Designing an antibody Fv against a Parabacteroides DUF4248 protein

A surface rich in lysine and arginine poses a chemical problem: its charged groups are well solvated, and a binder must repay the cost of any water it displaces. The site on the DUF4248 domain-containing protein from Parabacteroides was such a surface, with hydrophobic and acidic residues also scattered through its helices and loops.

Target sequence: MENSFNQNRVWGWGELALQYFPNISQKSATMQLLKWVRVSDKLVDQLEASGWHPRKKFLTPRQKDYIVHHLGEP

Starting Fv: VH: QVQLVQSGAEVKKPGASVKVSCKASGYDSSKYDMHWVRQAPGQGLEWMGYIDSDDDKAKYAQNFQDRVTMTRDTSISTAYMELSRLRSDDTAVYYCARGGDDYDTYALDYWGQGTTVTVSS VL: DIVMSQSPSSLSASVGDRVTITCKSSQSDSESSYGGNFIAWYQQKPGKSPKLLIYWIKYRDSGVPDRFSGSGSGTDFTLTISSLQPEDFATYYCQQGDGTFTFGQGTKLEIK

All structures and effects on binding were computed, so they are plausible estimates rather than measurements. Numbering runs sequentially along each chain. Binder residues are marked heavy-chain or light-chain, and unmarked residues belong to the target. Each variant was compared with the baseline, the best design up to that point.

The first variant combined heavy-chain Y103T with light-chain Y34P, and the predicted verdict was an improved binder. Heavy-chain Tyr103 had rested against Trp13, Thr30 and Lys57, whereas the smaller threonine met Trp13 and Arg55. The light-chain proline gave up most of its predecessor's contact with Lys35. Neither aromatic ring appeared essential, and both changes were kept.

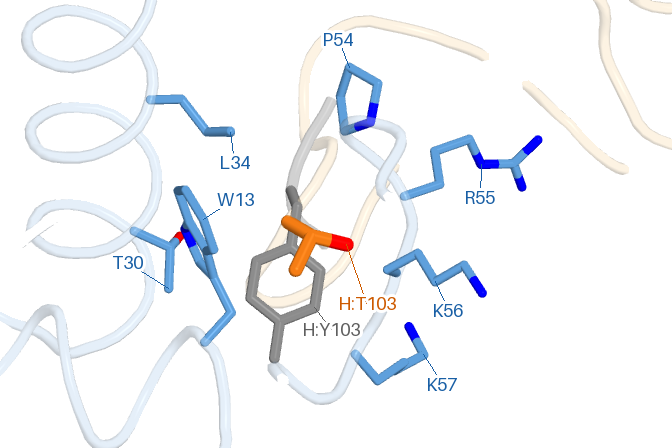
Heavy-chain Y103T near Trp13, Arg55 and Lys57, with the old side chain gray, the new one orange and target residues blue. Dashes in these pictures mark polar contacts in a single prediction; the text counts only contacts that most of the models share.

Heavy-chain D54E and Y106G with light-chain S33N and K58R were predicted to render the binder more potent. Heavy-chain Glu54 kept the hydrogen bond to Ser25 and added one to the Lys27 backbone, plausibly through its longer reach. The glycine gave up packing against Met31, while heavy-chain Thr105 gained contact with Pro54. Light-chain Asn33 lay against Lys35 where serine had hydrogen-bonded, and light-chain Arg58 preserved the salt bridge to Glu48. All four entered the baseline.

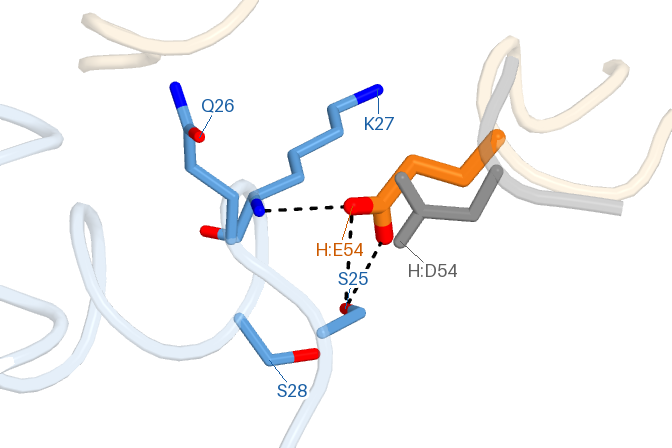
Heavy-chain D54E beside Ser25, Gln26 and Lys27.

With heavy-chain D33G and D104R and light-chain P34N and F38L, the modelled Fv seemed to bind far less strongly. It could not be placed reliably, leaving only the old contacts as evidence. Heavy-chain Asp33 had paired with Lys27, and light-chain Phe38 had covered Met31, Leu34 and Lys35. Removing two acids and adding an arginine probably suited this basic surface poorly.

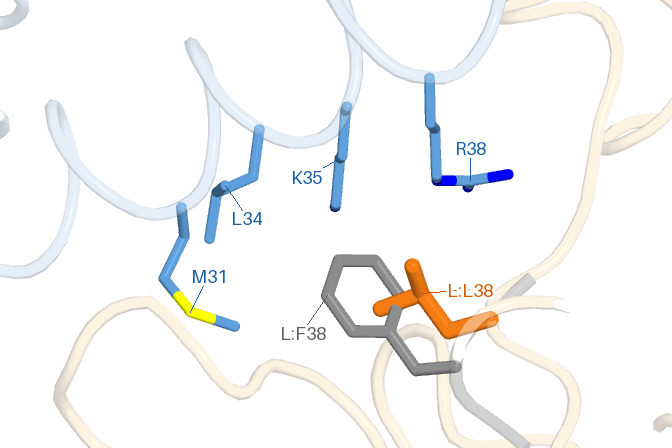
Light-chain F38L beside Met31, Leu34 and Lys35.

For heavy-chain D33L, S53F and D102S with light-chain G35R, computed affinity declined steeply. Again no dependable complex emerged. The changes removed the carboxylates of heavy-chain Asp33, a partner of Lys27, and heavy-chain Asp102, which had engaged Gln26 and Lys57. Lost charge pairing was a likely cause, although added bulk could have contributed.

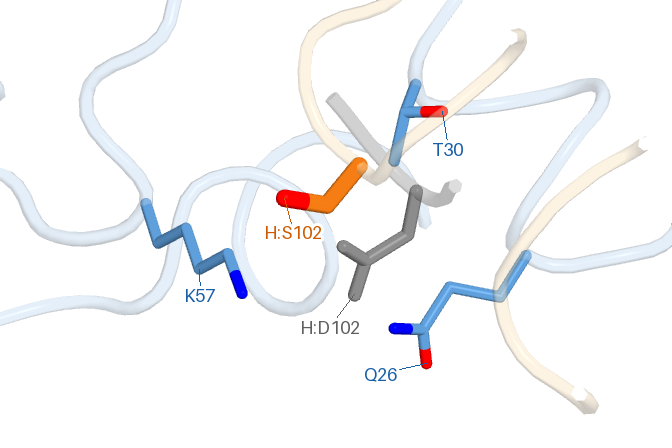
Heavy-chain D102S with Gln26, Thr30 and Lys57.

Heavy-chain E54S with light-chain F38Y gave a greatly impaired binder in the prediction. Serine, apparently too short, lost the hydrogen bonds to Ser25 and the Lys27 backbone. The tyrosine lay against Arg38 instead of Met31, Leu34 and Lys35, perhaps because its hydroxyl was ill suited to that largely nonpolar patch. Heavy-chain Arg98 also came close to the like-charged Arg55.

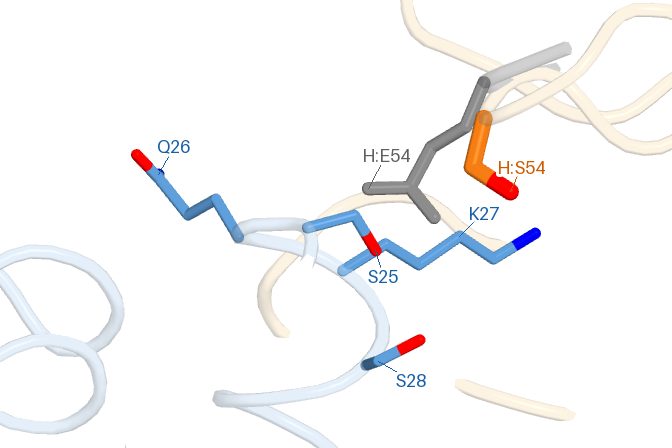
Heavy-chain E54S beside Ser25 and Lys27.

Heavy-chain E54D and T103F with light-chain G36N were expected to make the binder much less potent. No trustworthy arrangement was found. Shortening heavy-chain Glu54 may have cost its backbone hydrogen bond, and phenylalanine restored a ring where threonine had fitted against Arg55 and Lys57. The light-chain glycine had only grazed Lys35.

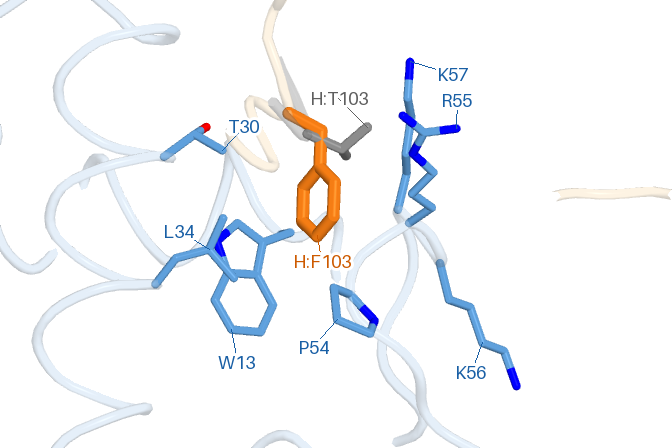
Heavy-chain T103F among Trp13, Arg55 and Lys57.

The variant with heavy-chain T103D and T105W seemed, as modelled, to bind less strongly than the baseline. The aspartate hydrogen-bonded to Gln26 and stayed against Lys57 but left Arg55, while tryptophan exchanged Pro54 for Met31 and Leu34. Arg55 gained a salt bridge from heavy-chain Asp104 but also had heavy-chain Arg98 nearby. The new contacts apparently did not repay the rearrangement.

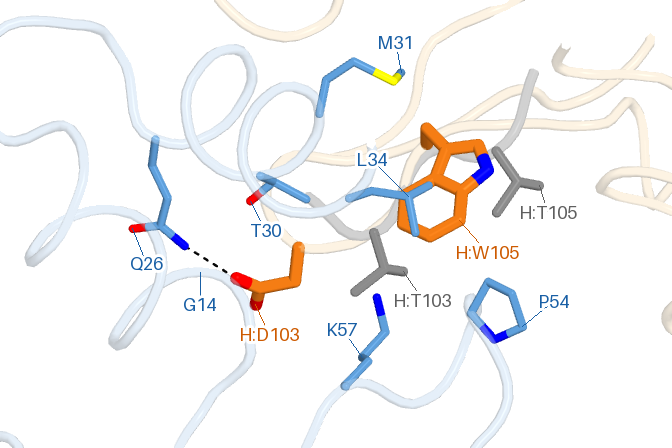
Heavy-chain T103D and T105W near Gln26, Met31, Leu34 and Lys57, with the old binder laid onto the new pose.

For light-chain G36N and N37V, predicted affinity improved over the baseline. Light-chain Asn37 had scarcely reached Arg38, but valine settled against both Lys35 and Arg38, whose long carbon stems can accept nonpolar partners. Light-chain Pro34 gained contact with Val39, and light-chain Ile57 with Arg38. The new light-chain Asn36 made no lasting contact, though it may have shaped the loop. Both changes were carried forward.

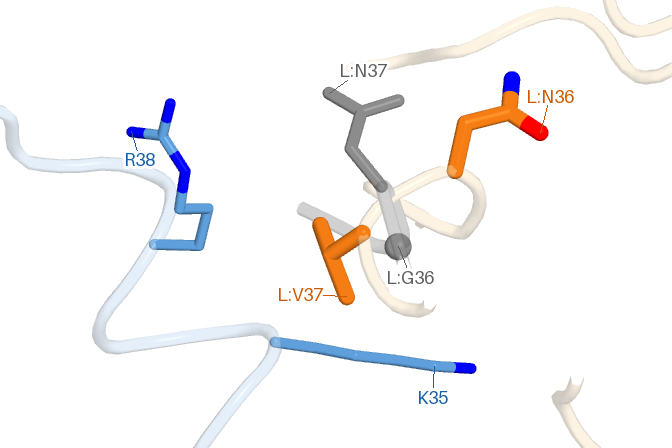
Light-chain G36N and N37V beside Lys35 and Arg38.

On light-chain S30D, E31P and Y59N, the computed verdict was a better binder. Light-chain Asn59 retained the tyrosine's hydrogen bond to Glu48 and its contact with Pro54, while shedding other packing. The aspartate had no stable partner and the proline merely brushed Val39, so the benefit may have been indirect. Hydrogen bonds appeared from heavy-chain Asp102 to Gln26 and from light-chain Asn33 to Gln32, and light-chain Trp56 reached Val44. This variant became the baseline.

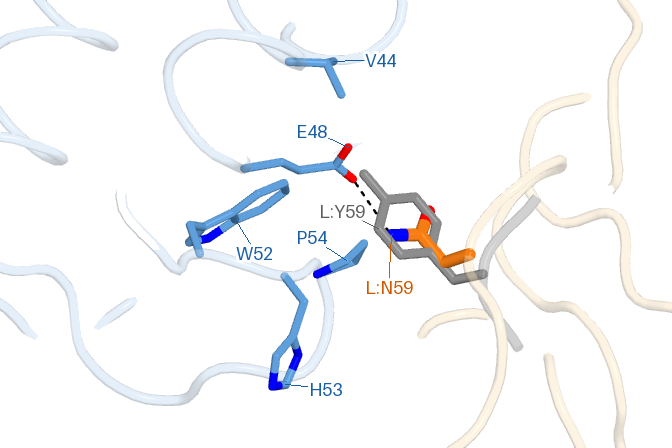
Light-chain Y59N near Glu48, His53 and Pro54.

Heavy-chain T105Y with light-chain Y55I and I57D was predicted to leave the binder far less potent. The new tyrosine met Arg55 rather than Pro54, and light-chain Ile55 kept Pro54 but lost Arg55. Light-chain Asp57 formed a salt bridge with Arg38, yet hydrogen bonds to Glu48 and the Gln26 backbone disappeared. An added ion pair was evidently no guarantee of a gain.

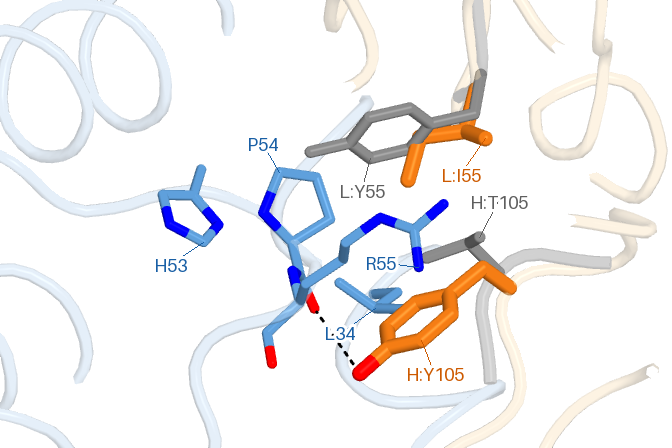
Heavy-chain T105Y and light-chain Y55I around Pro54 and Arg55.

With heavy-chain E54L and G106N, modelled binding seemed much weaker. Leucine still touched Lys27, but its side chain could not reproduce the hydrogen bonds to Ser25 and the backbone of Gln26 and Lys27. The asparagine made fuller contact with Met31 than glycine had, while heavy-chain Asp104 shifted from Met31 to Arg55. Either disturbance could have been costly.

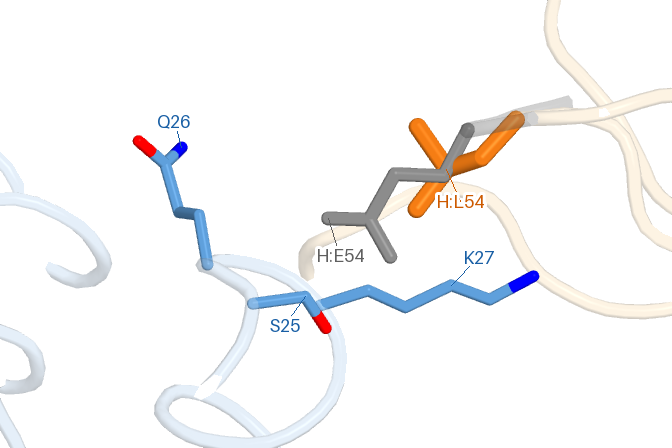
Heavy-chain E54L beside Ser25, Gln26 and Lys27.

For heavy-chain D101T with light-chain N33D and N59Y, expected affinity declined. Threonine lost the salt bridge to Lys57, and neighboring heavy-chain Asp102 lost its bonds to both Lys57 and Gln26. Light-chain Asp33 traded the Gln32 hydrogen bond for pairing with Lys35, and the tyrosine recovered packing against Glu48 and His53, apparently without making up the deficit.

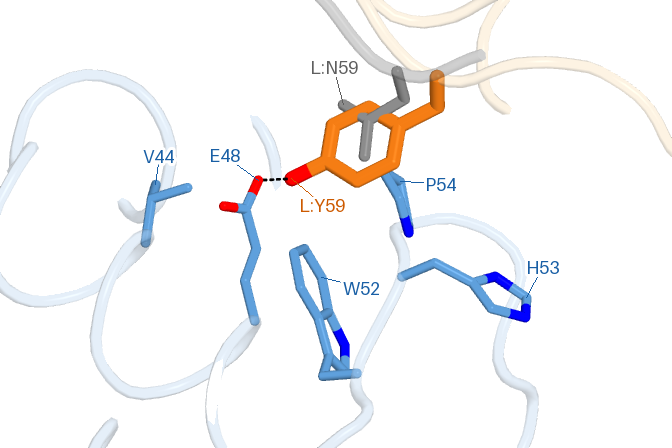
Light-chain N59Y near Glu48, His53 and Pro54.

Heavy-chain D52E and E54R with light-chain N33R and D61N yielded a severely impaired binder in the calculation. Its position on the target was uncertain. In the baseline, heavy-chain Asp52 and heavy-chain Glu54 had engaged Lys27, and light-chain Asp61 had paired with Arg55. Fewer acids and more arginines probably weakened the attraction to both regions.

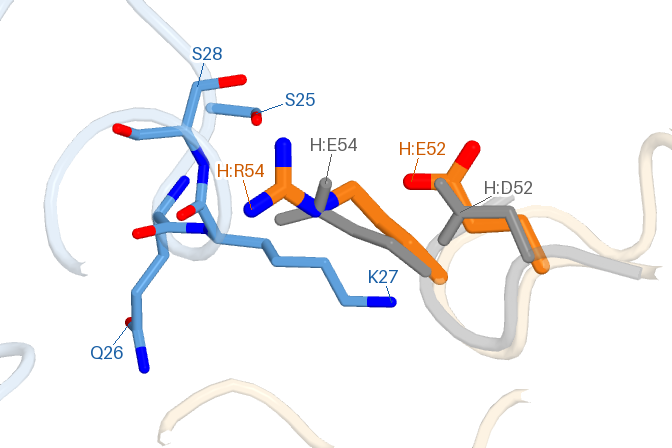
Heavy-chain D52E and E54R near Ser25 and Lys27, with the variant laid onto the earlier design's pose.

Heavy-chain D33S with light-chain R58G, S62D and D98M was computed to make the binder far less potent. The model settled on no credible complex. Three replaced residues had made salt bridges: heavy-chain Asp33 with Lys27, light-chain Arg58 with Asp45 and Glu48, and light-chain Asp98 with Lys35. The added aspartate, at a position previously without a steady partner, presumably offered little in return.

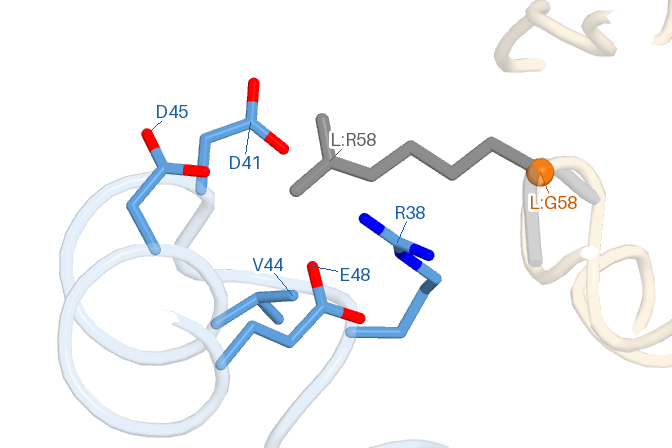
Light-chain R58G near Arg38, Asp45 and Glu48, with the variant laid onto the earlier design's pose.

The variant with heavy-chain D101T and light-chain V37L seemed, by prediction, to bind much less strongly. Leucine touched Lys35 and Arg38 as valine had, although light-chain Asn33 lost its hydrogen bond to Gln32. The threonine again gave up Lys57, and heavy-chain Asp102 again lost its bonds to Lys57 and Gln26, suggesting that the adjacent aspartates worked together.

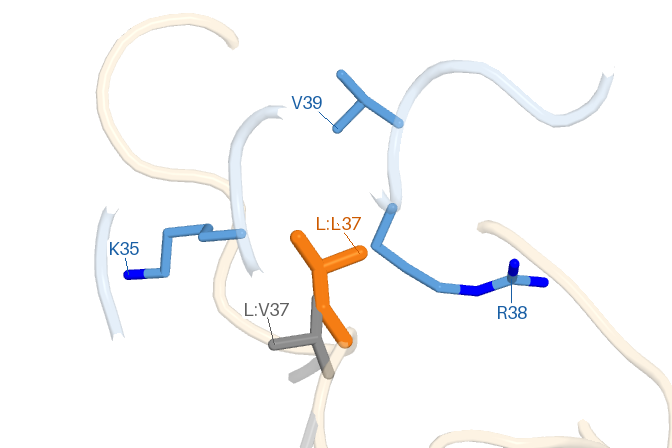
Light-chain V37L beside Lys35, Arg38 and Val39.

For heavy-chain K57E and D101T with light-chain D30N and N59Y, computed affinity fell below the baseline. Heavy-chain position 57 and light-chain position 30 had no persistent contacts before or after, and the tyrosine regained its broader packing. The decline plausibly reflected the missing salt bridge from heavy-chain Asp101 to the target's Lys57, along with lost contacts at Gln26 and Val44.

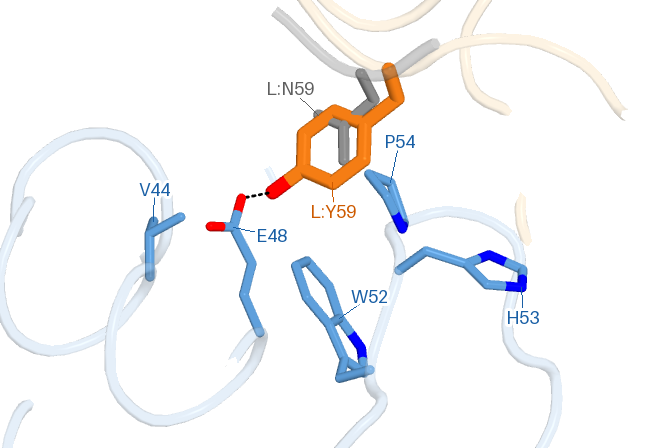
Light-chain N59Y with Val44, Glu48 and Pro54.

The best design therefore carried heavy-chain D54E, Y103T and Y106G with light-chain S30D, E31P, S33N, Y34P, G36N, N37V, K58R and Y59N. It was predicted to bind far better than the starting Fv, and its interface was modelled with confidence.

Final Fv: VH: QVQLVQSGAEVKKPGASVKVSCKASGYDSSKYDMHWVRQAPGQGLEWMGYIDSEDDKAKYAQNFQDRVTMTRDTSISTAYMELSRLRSDDTAVYYCARGGDDTDTGALDYWGQGTTVTVSS VL: DIVMSQSPSSLSASVGDRVTITCKSSQSDDPSNPGNVFIAWYQQKPGKSPKLLIYWIRNRDSGVPDRFSGSGSGTDFTLTISSLQPEDFATYYCQQGDGTFTFGQGTKLEIK

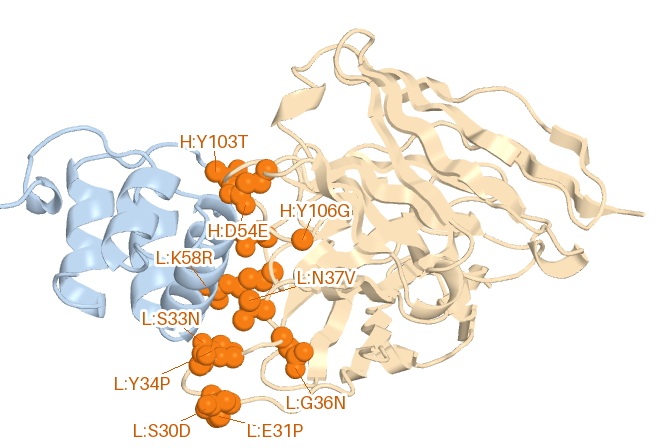
The final complex, with the target pale blue, the binder pale orange and side chains that differ from the start as orange spheres.

Because every variant combined changes, the preferences of single positions remained inferences. Above all, the predictions favored well-placed carboxylates: heavy-chain aspartates 33 and 52 at Lys27, heavy-chain aspartates 101 and 102 at Lys57, heavy-chain Asp109 and light-chain Asp61 at Arg55, and light-chain Asp98 at Lys35. Heavy-chain position 54 fared best as a glutamate reaching Ser25 and the adjoining backbone. At the target's acidic edge, light-chain Arg58 paired with Asp45 and Glu48, and light-chain Asn59 supplied a compact hydrogen-bonding partner for Glu48.

Between these polar anchors, the favored packing came from light-chain Val37 against Lys35 and Arg38, light-chain Phe38 over Met31 and Leu34, and the rings of light-chain Tyr55 and light-chain Trp56 around Pro54. Small residues were preferred at heavy-chain positions 103, 105 and 106. The predictions argued against enlarging those residues, removing paired acids, introducing arginines opposite the basic surface, or buying one new contact at the price of established hydrogen bonds.